Designing a minibinder against a Halobacteriales PRC-barrel domain

This site asks a binder to hold on to a largely polar surface. It spans a short helix, several strands and acidic loops, with a methionine offering some of the little nonpolar area. Water already suits most of these groups, so a binder must replace that water with well-placed partners of its own.

The target is a PRC-barrel domain-containing protein from Halobacteriales: MAEPITEADQGKQVVGQDGESIGTIMKVDQGVAHVNLDSDLPESVKQRFDWGDQDDYTLQETDVESVTDNEVVISPGRE

The starting design is a 90-residue minibinder: SERVAKRLLSNFAQSVRQTVPEEERSELFSKTFDAFQDIKKRYKDPVEIFREYIKEAREILEEFPDAREELEEFIRELEEEYERLRRRRQ

Folding the sequences together gives this model.
């Protein structure tokens, strides 16, 4: 079940299924999280979310697998 | 420099999250992020970018005193990278 993203999640680290760091949530607007991406992301992550050479990288509720007190875990990039 | 800026912003956000009450940090995070994104759009020279980052962070510090310690450390780290970038410019 998808997890909602709220302003309470700002500052949380975004991680992948393997625990790799993706970035940090800096701003949440209307359920859309704006992420400060790490410099060395896997290409598969960039392609899954259509995060080419953009300056404003976002996650929606459907991109999120789980939310904990400290982390937001994104859905797997491939099967 | 951009790689460093991303790391410093992430560290700052995590530090603020651990010490600043939730109801006070939401505006701080969004304002800082928006200002830094705007600076990256306006300037291309890393030295100028970090100069503007420091200027904005100091203005934000005056607006958000509950995060003073976190902002002061963030500013110190930004200044260290700024000085490093300036010295490499010969």
């Amino acid at each position: 079940m998808a997890e909602p993203i709220t302003e309470a999640d700002q500052g949380k680290q975004v991680v992948g299924q393997d625990g790799e760091s993706i970035g940090t949530i800096m701003k949440v607007d209307q359920g859309v999280a704006h992420v400060n991406l790490d410099s060395d992301l896997p290409e598969s992550v960039k392609q899954r979310f259509d995060w080419g050479d953009q300056d404003d990288y976002t996650l929606q509720e459907t991109d999120v697998e789980s939310v904990t007190d400290n982390e937001v875990v994104i859905s797997p990039g491939r099967e | 420099s951009e790689r460093v800026a991303k790391r410093l912003l992430s560290n700052f956000a995590q530090s603020v999250r651990q010490t600043v009450p939730e109801e006070e940090r939401s505006e701080l995070f969004s304002k800082t992020f928006d200002a830094f994104q705007d600076i990256k759009k306006r300037y291309k020279d890393p030295v100028e970018i970090f100069r503007e980052y420091i200027k904005e962070a100091r203005e934000i510090l005056e607006e958000f005193p509950d995060a003073r310690e976190e902002l002061e450390e963030f500013i110190r780290e930004l200044e260290e990278e700024y000085e490093r970038l300036r010295r490499r410019r010969q």

The binder meets the target with its first two helices. Every structure and binding outcome here comes from computational prediction, not measurement. Each mutant is built on the current lead, initially the starting design, and compared with it. Mutations always refer to the binder.

The first mutant, K6W with D34Y, is expected to reduce affinity greatly. In the lead, K6 on helix 1 forms a backbone hydrogen bond with target N36, and D34 on helix 2 forms a salt bridge with target K27. The mutant cannot be placed reliably on the target. Tyrosine gives up the charge pair and tryptophan may be too bulky, but their effects cannot be separated.

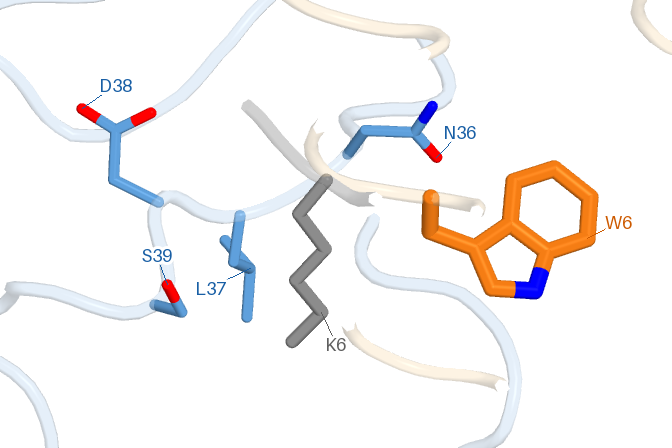
K6W beside target N36, L37, D38 and S39, with the old side chain in gray, the new one in orange and target residues in blue. In every panel, a dashed line is a polar contact in that particular model; the discussion ignores those that don't recur across predictions.

Combining R17E, F29H and D34N is also expected to reduce affinity sharply. Binder R17, on helix 1, donates hydrogen bonds to the backbone of target A8, Q10 and D69, which glutamate cannot do. Binder F29, on helix 2, rests against target Q10, G11 and M26, and histidine makes it more polar. Asparagine removes the charge facing target K27. No dependable pose emerges, and any of these changes could contribute.

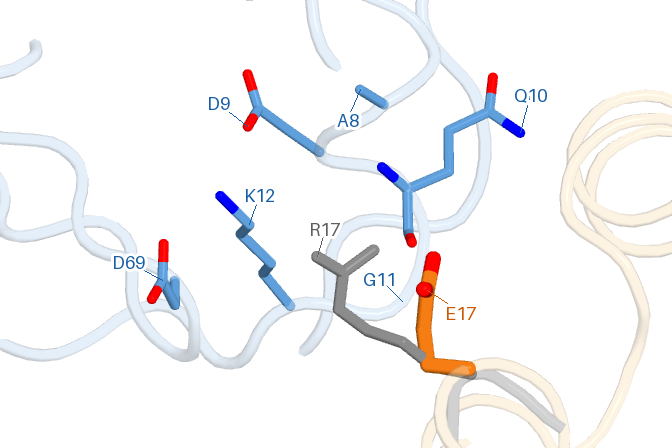
R17E laid onto the earlier pose, near target A8, Q10, K12 and D69.

R17G alone is expected to reduce affinity. Glycine keeps no lasting contact where arginine bonded to the target backbone and lay against target G11 and K12. The binder shifts, and its S10 loses a hydrogen bond to target T24. Arginine therefore seems to anchor the pose despite the like charge of target K12 nearby, although glycine may also loosen the helix.

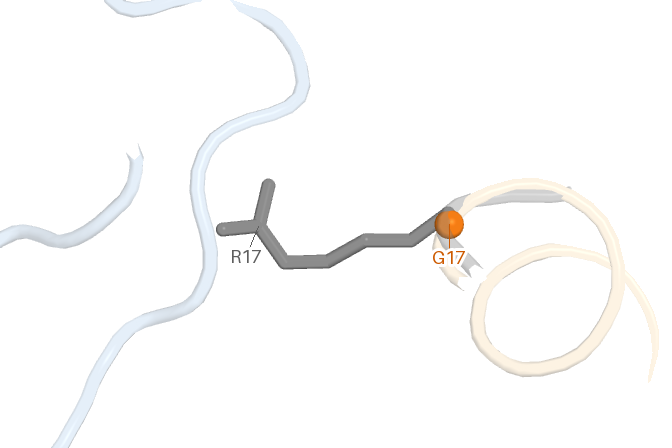
R17G, with the old binder laid onto the new pose and no target residue close enough to draw.

A reduction in affinity is expected from S30L with Q37H, both on helix 2. Leucine touches target K27 as serine did, while histidine trades glutamine's hydrogen bond to the backbone of target D55 for a glancing contact with D55 and D56. Binder S26 also loses its backbone hydrogen bond to target Q10. These losses may outweigh a new bond between binder S10 and target N36.

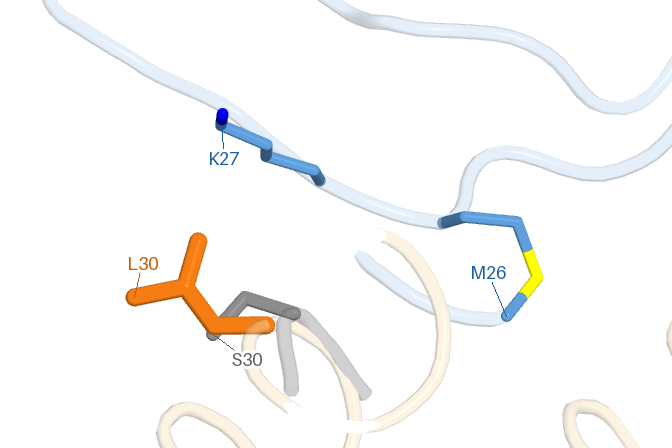
S30L next to target M26 and K27.

R3Y, E22R and S26Y together are expected to leave affinity about the same. Binder position 3 leaves target S39 and only grazes K46. The new R22 hydrogen-bonds to the backbone of target A8 but approaches the positive K12. Binder Y26 keeps the backbone bond to target Q10 while giving up serine's side-chain bonds to E7 and Q10. The pose shifts, and gains and losses appear to cancel.

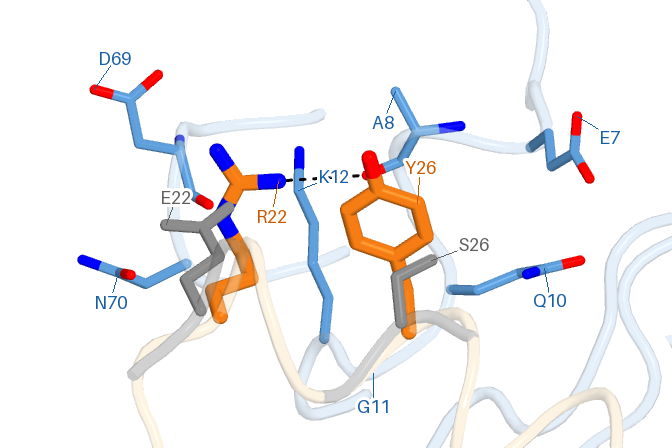
S26Y and E22R near target E7, A8, Q10 and K12, with the old binder laid onto the new pose.

The single mutation S10K is expected to enhance affinity. Serine at this helix 1 position hydrogen-bonds to target T24, whereas lysine reaches target S21 for a hydrogen bond and D38 for a salt bridge. A long, positive side chain plausibly suits this acidic loop better than a short, neutral one. This mutant becomes the current lead.

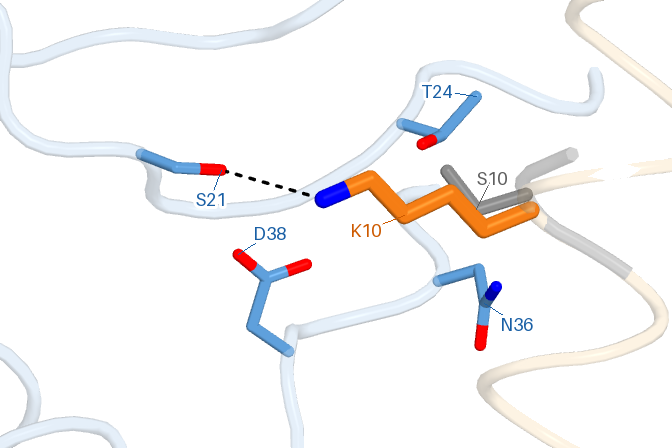
S10K among target S21, T24, N36 and D38.

With R17Y, S26N and F33L, affinity is expected to fall steeply, and the binder finds no reliable placement. Tyrosine cannot reproduce arginine's spread of hydrogen bonds to the target backbone. Binder S26 had bonded to target E7, and leucine offers less surface than binder F33 laid against target M26 and H34. Losing R17 is a likely contributor, given R17G, but is not isolated here.

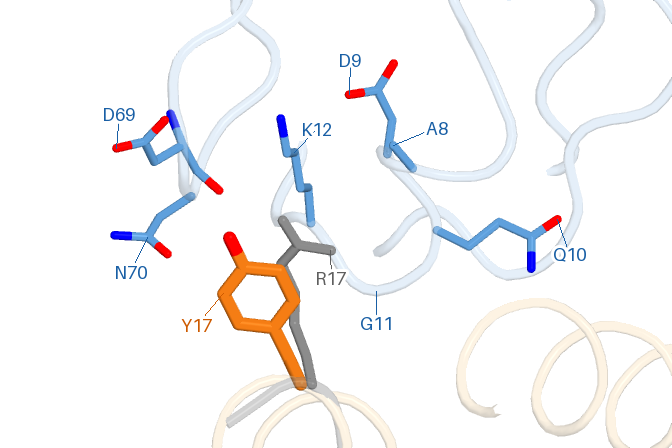
R17Y laid onto the earlier pose, near target A8, Q10, K12 and D69.

Little change in affinity is expected when S26N is paired with Q37R. Asparagine retains the backbone bond to target Q10 and touches E7 without hydrogen-bonding to it. Binder Q37 only brushes target D55 in the current lead, and arginine adds a salt bridge to D56 while coming close to the positive K27. That repulsion may offset the attraction. The lead keeps neither mutation.

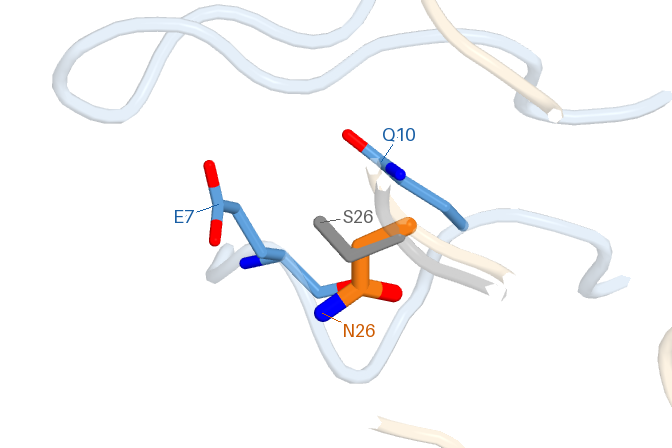
S26N beside target E7 and Q10.

F29L with Q37M is expected to enhance affinity. Leucine stays against target Q10 and M26 but no longer touches G11, and methionine, like glutamine, only skims target D55. Binder S30 gains a hydrogen bond to target Q10 and binder F33 reaches target N36, while binder S26 loses its bond to target E7. The smaller leucine may let helix 2 settle differently, though neither mutation is tested alone. Both join S10K in the current lead.

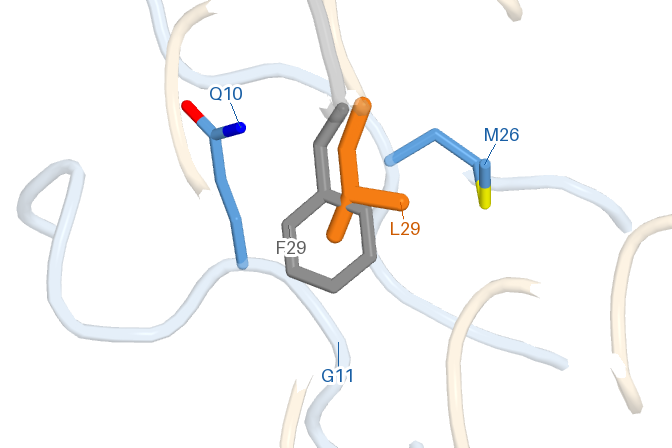
F29L against target Q10, G11 and M26.

The mutant carrying R17G, T32I and M37I is expected to reduce affinity severely. Binder T32 has no persistent target contact and M37 very little, so the main interface loss is again arginine's hold on the target backbone. This time no trustworthy pose remains. The drop exceeds that of R17G in the starting design, which could reflect the isoleucines or the different lead.

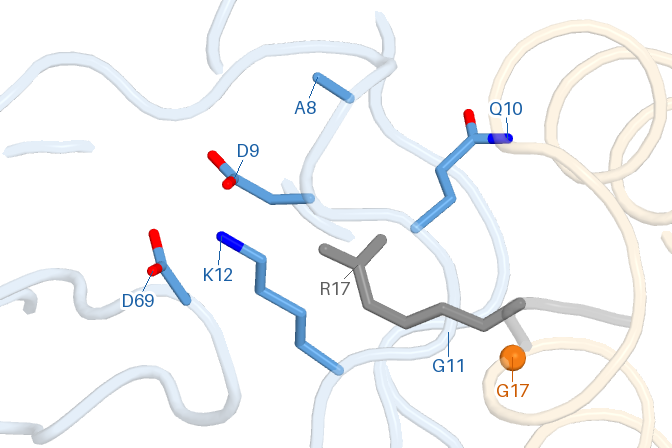
R17G near target A8, Q10, K12 and D69.

On its own, R17M is expected to reduce affinity. Methionine still touches target G11 but makes none of the hydrogen bonds to the backbone of A8, Q10 and D69. Binder S30 also loses its bond to target Q10. Since methionine is long and favors helices, the result suggests that arginine's guanidinium group matters, beyond simply filling space.

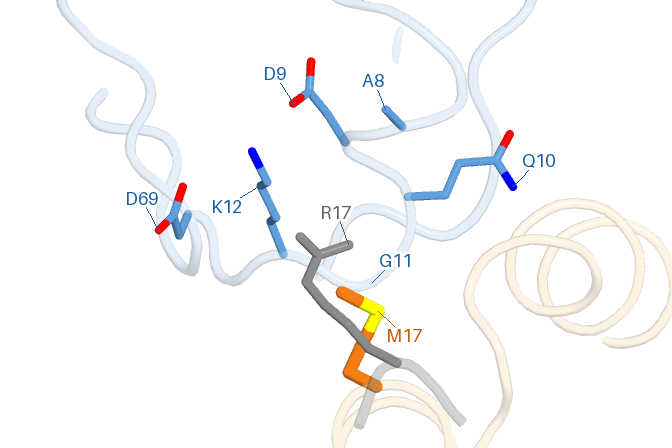
R17M beside target A8, Q10, G11 and D69.

A large reduction in affinity is expected for K6Y, which yields no credible pose. The lead's hydrogen bond from this position to target N36 is a backbone interaction, so it does not explain the need for a particular side chain. Tyrosine and the earlier tryptophan may both be too bulky beside the target's L37 to S39 stretch, or lysine's charge may matter near the acidic loop.

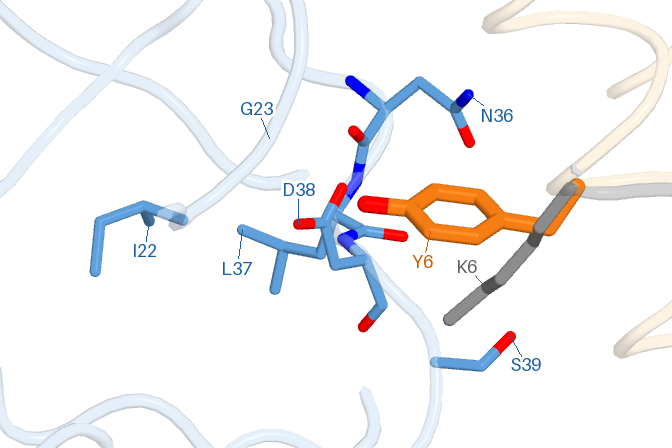
K6Y laid onto the earlier pose, near target N36, L37, D38 and S39.

L9A, S26D and F33L are together expected to reduce affinity substantially. Binder L9 and F33 both lie against target M26, with F33 also covering H34 and N36, so shrinking them probably strips away nonpolar contact. Aspartate at binder position 26 adds a negative charge beside target E7. The complex cannot be modelled with confidence, leaving each mutation's share unknown.

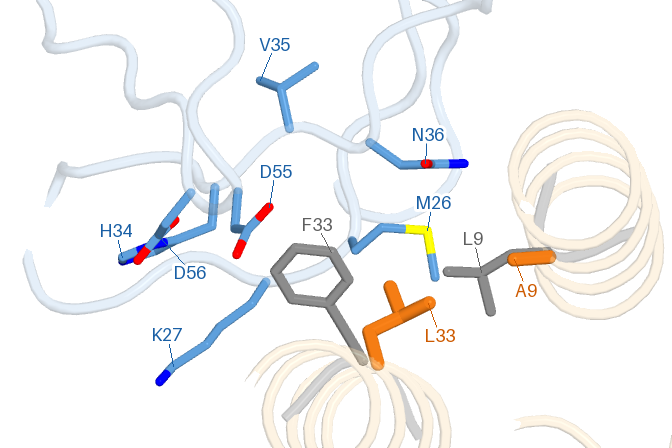
F33L and L9A laid onto the earlier pose, near target M26, H34 and N36.

Affinity is expected to drop heavily with R17P and K40Q. Proline loses arginine's target contacts and may distort helix 1. On helix 2, glutamine gives up the salt bridge between binder K40 and target D55. Binder E22 and R25 pick up hydrogen bonds to the backbone of target A8 and Q10, apparently too little to compensate.

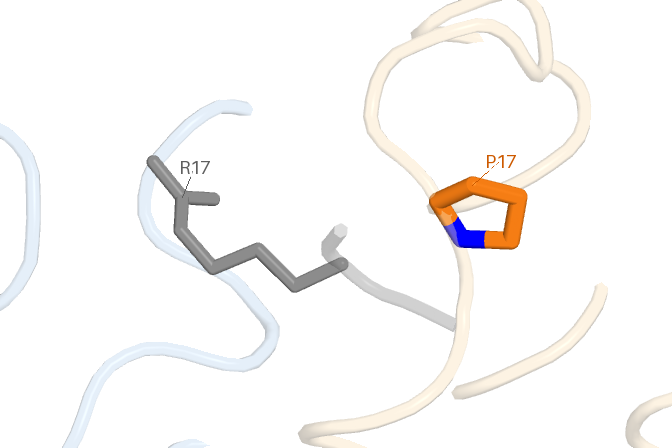
R17P, with the old binder laid onto the new pose and no target residue close enough to draw.

E22D, R25L and S30H, all on helix 2, are expected to reduce affinity greatly. The shorter aspartate loses touch with target A8, leucine stays marginal near target Q10, and histidine preserves serine's contacts with target Q10 and K27. Binder S26 swaps its backbone bond to target Q10 for a side-chain one and leaves E7, while binder F33 leaves target H34. These modest changes do not readily explain so large a loss.

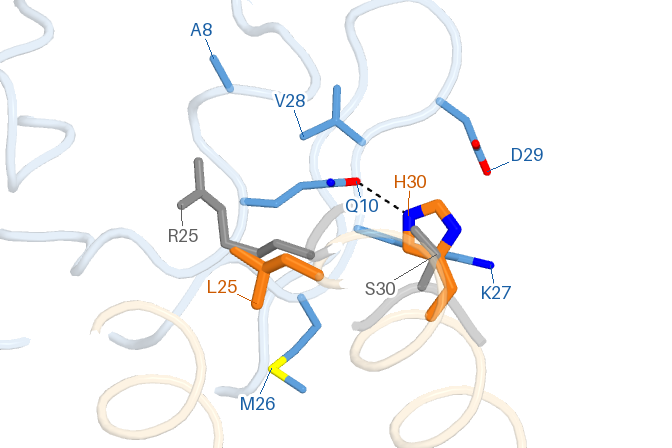
S30H and R25L near target A8, Q10, M26 and K27.

S26A is expected to leave affinity essentially unchanged. Like serine, alanine touches target E7 and keeps the backbone hydrogen bond to target Q10. The hydroxyl thus seems dispensable, consistent with the tolerated mutants carrying tyrosine or asparagine here. The current lead keeps serine.

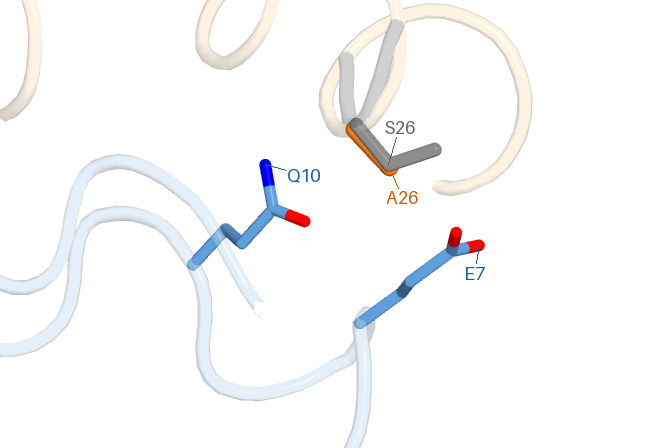
S26A beside target E7 and Q10.

The combination of L8A, R25H and F33W is expected to enhance affinity. Binder position 8 has no regular target contact before or after, and position 25 remains peripheral. Tryptophan keeps phenylalanine's contacts with target M26 and N36, leaves H34, and extends to K27, V35 and D56. Binder K6 gains a hydrogen bond to the backbone of target L37, and binder S26 one to target Q10. The broader ring is a plausible source of the gain, though it is not tested alone. All three mutations are kept.

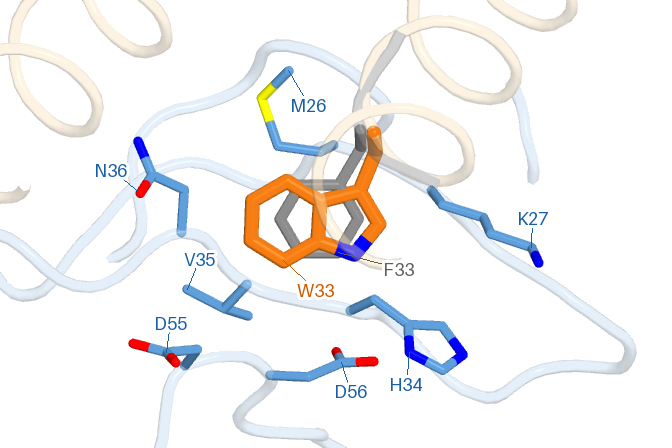
F33W among target M26, K27, V35, N36 and D56.

This mutant is the best design overall, with a confidently modelled interface and far higher expected affinity than the start. It carries L8A, S10K, R25H, F29L, F33W and Q37M.

Its sequence is: SERVAKRALKNFAQSVRQTVPEEEHSELLSKTWDAFMDIKKRYKDPVEIFREYIKEAREILEEFPDAREELEEFIRELEEEYERLRRRRQ

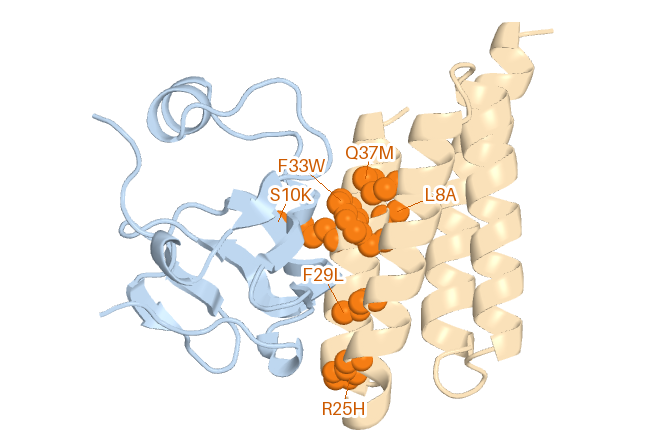
The final complex, with the target in pale blue, the binder in pale orange and side chains that differ from the start as orange spheres.

For this target, the predictions favor a nonpolar center ringed by specific polar contacts. Binder A13, L29 and W33 cover target M26, with L9 alongside against target N36. Leucine serves at position 29 and a large aromatic at 33, though both preferences come from combined mutations. The firmest evidence supports arginine at binder position 17, bonding to the backbone of target A8, Q10 and D69, and lysine at position 10, reaching target S21 and D38. Binder K6 is worth retaining beside target N36 to S39. Less directly, the predictions favor a small polar residue at position 30, and the salt bridges from binder D34 to target K27 and binder K40 to target D55. Positions 26 and 37 accept several side chains.

The predictions argue against replacing binder R17 or putting an aromatic ring at position 6. With less certainty, they also disfavor shrinking binder L9 and the aromatic at 33, or placing a negative charge beside target E7.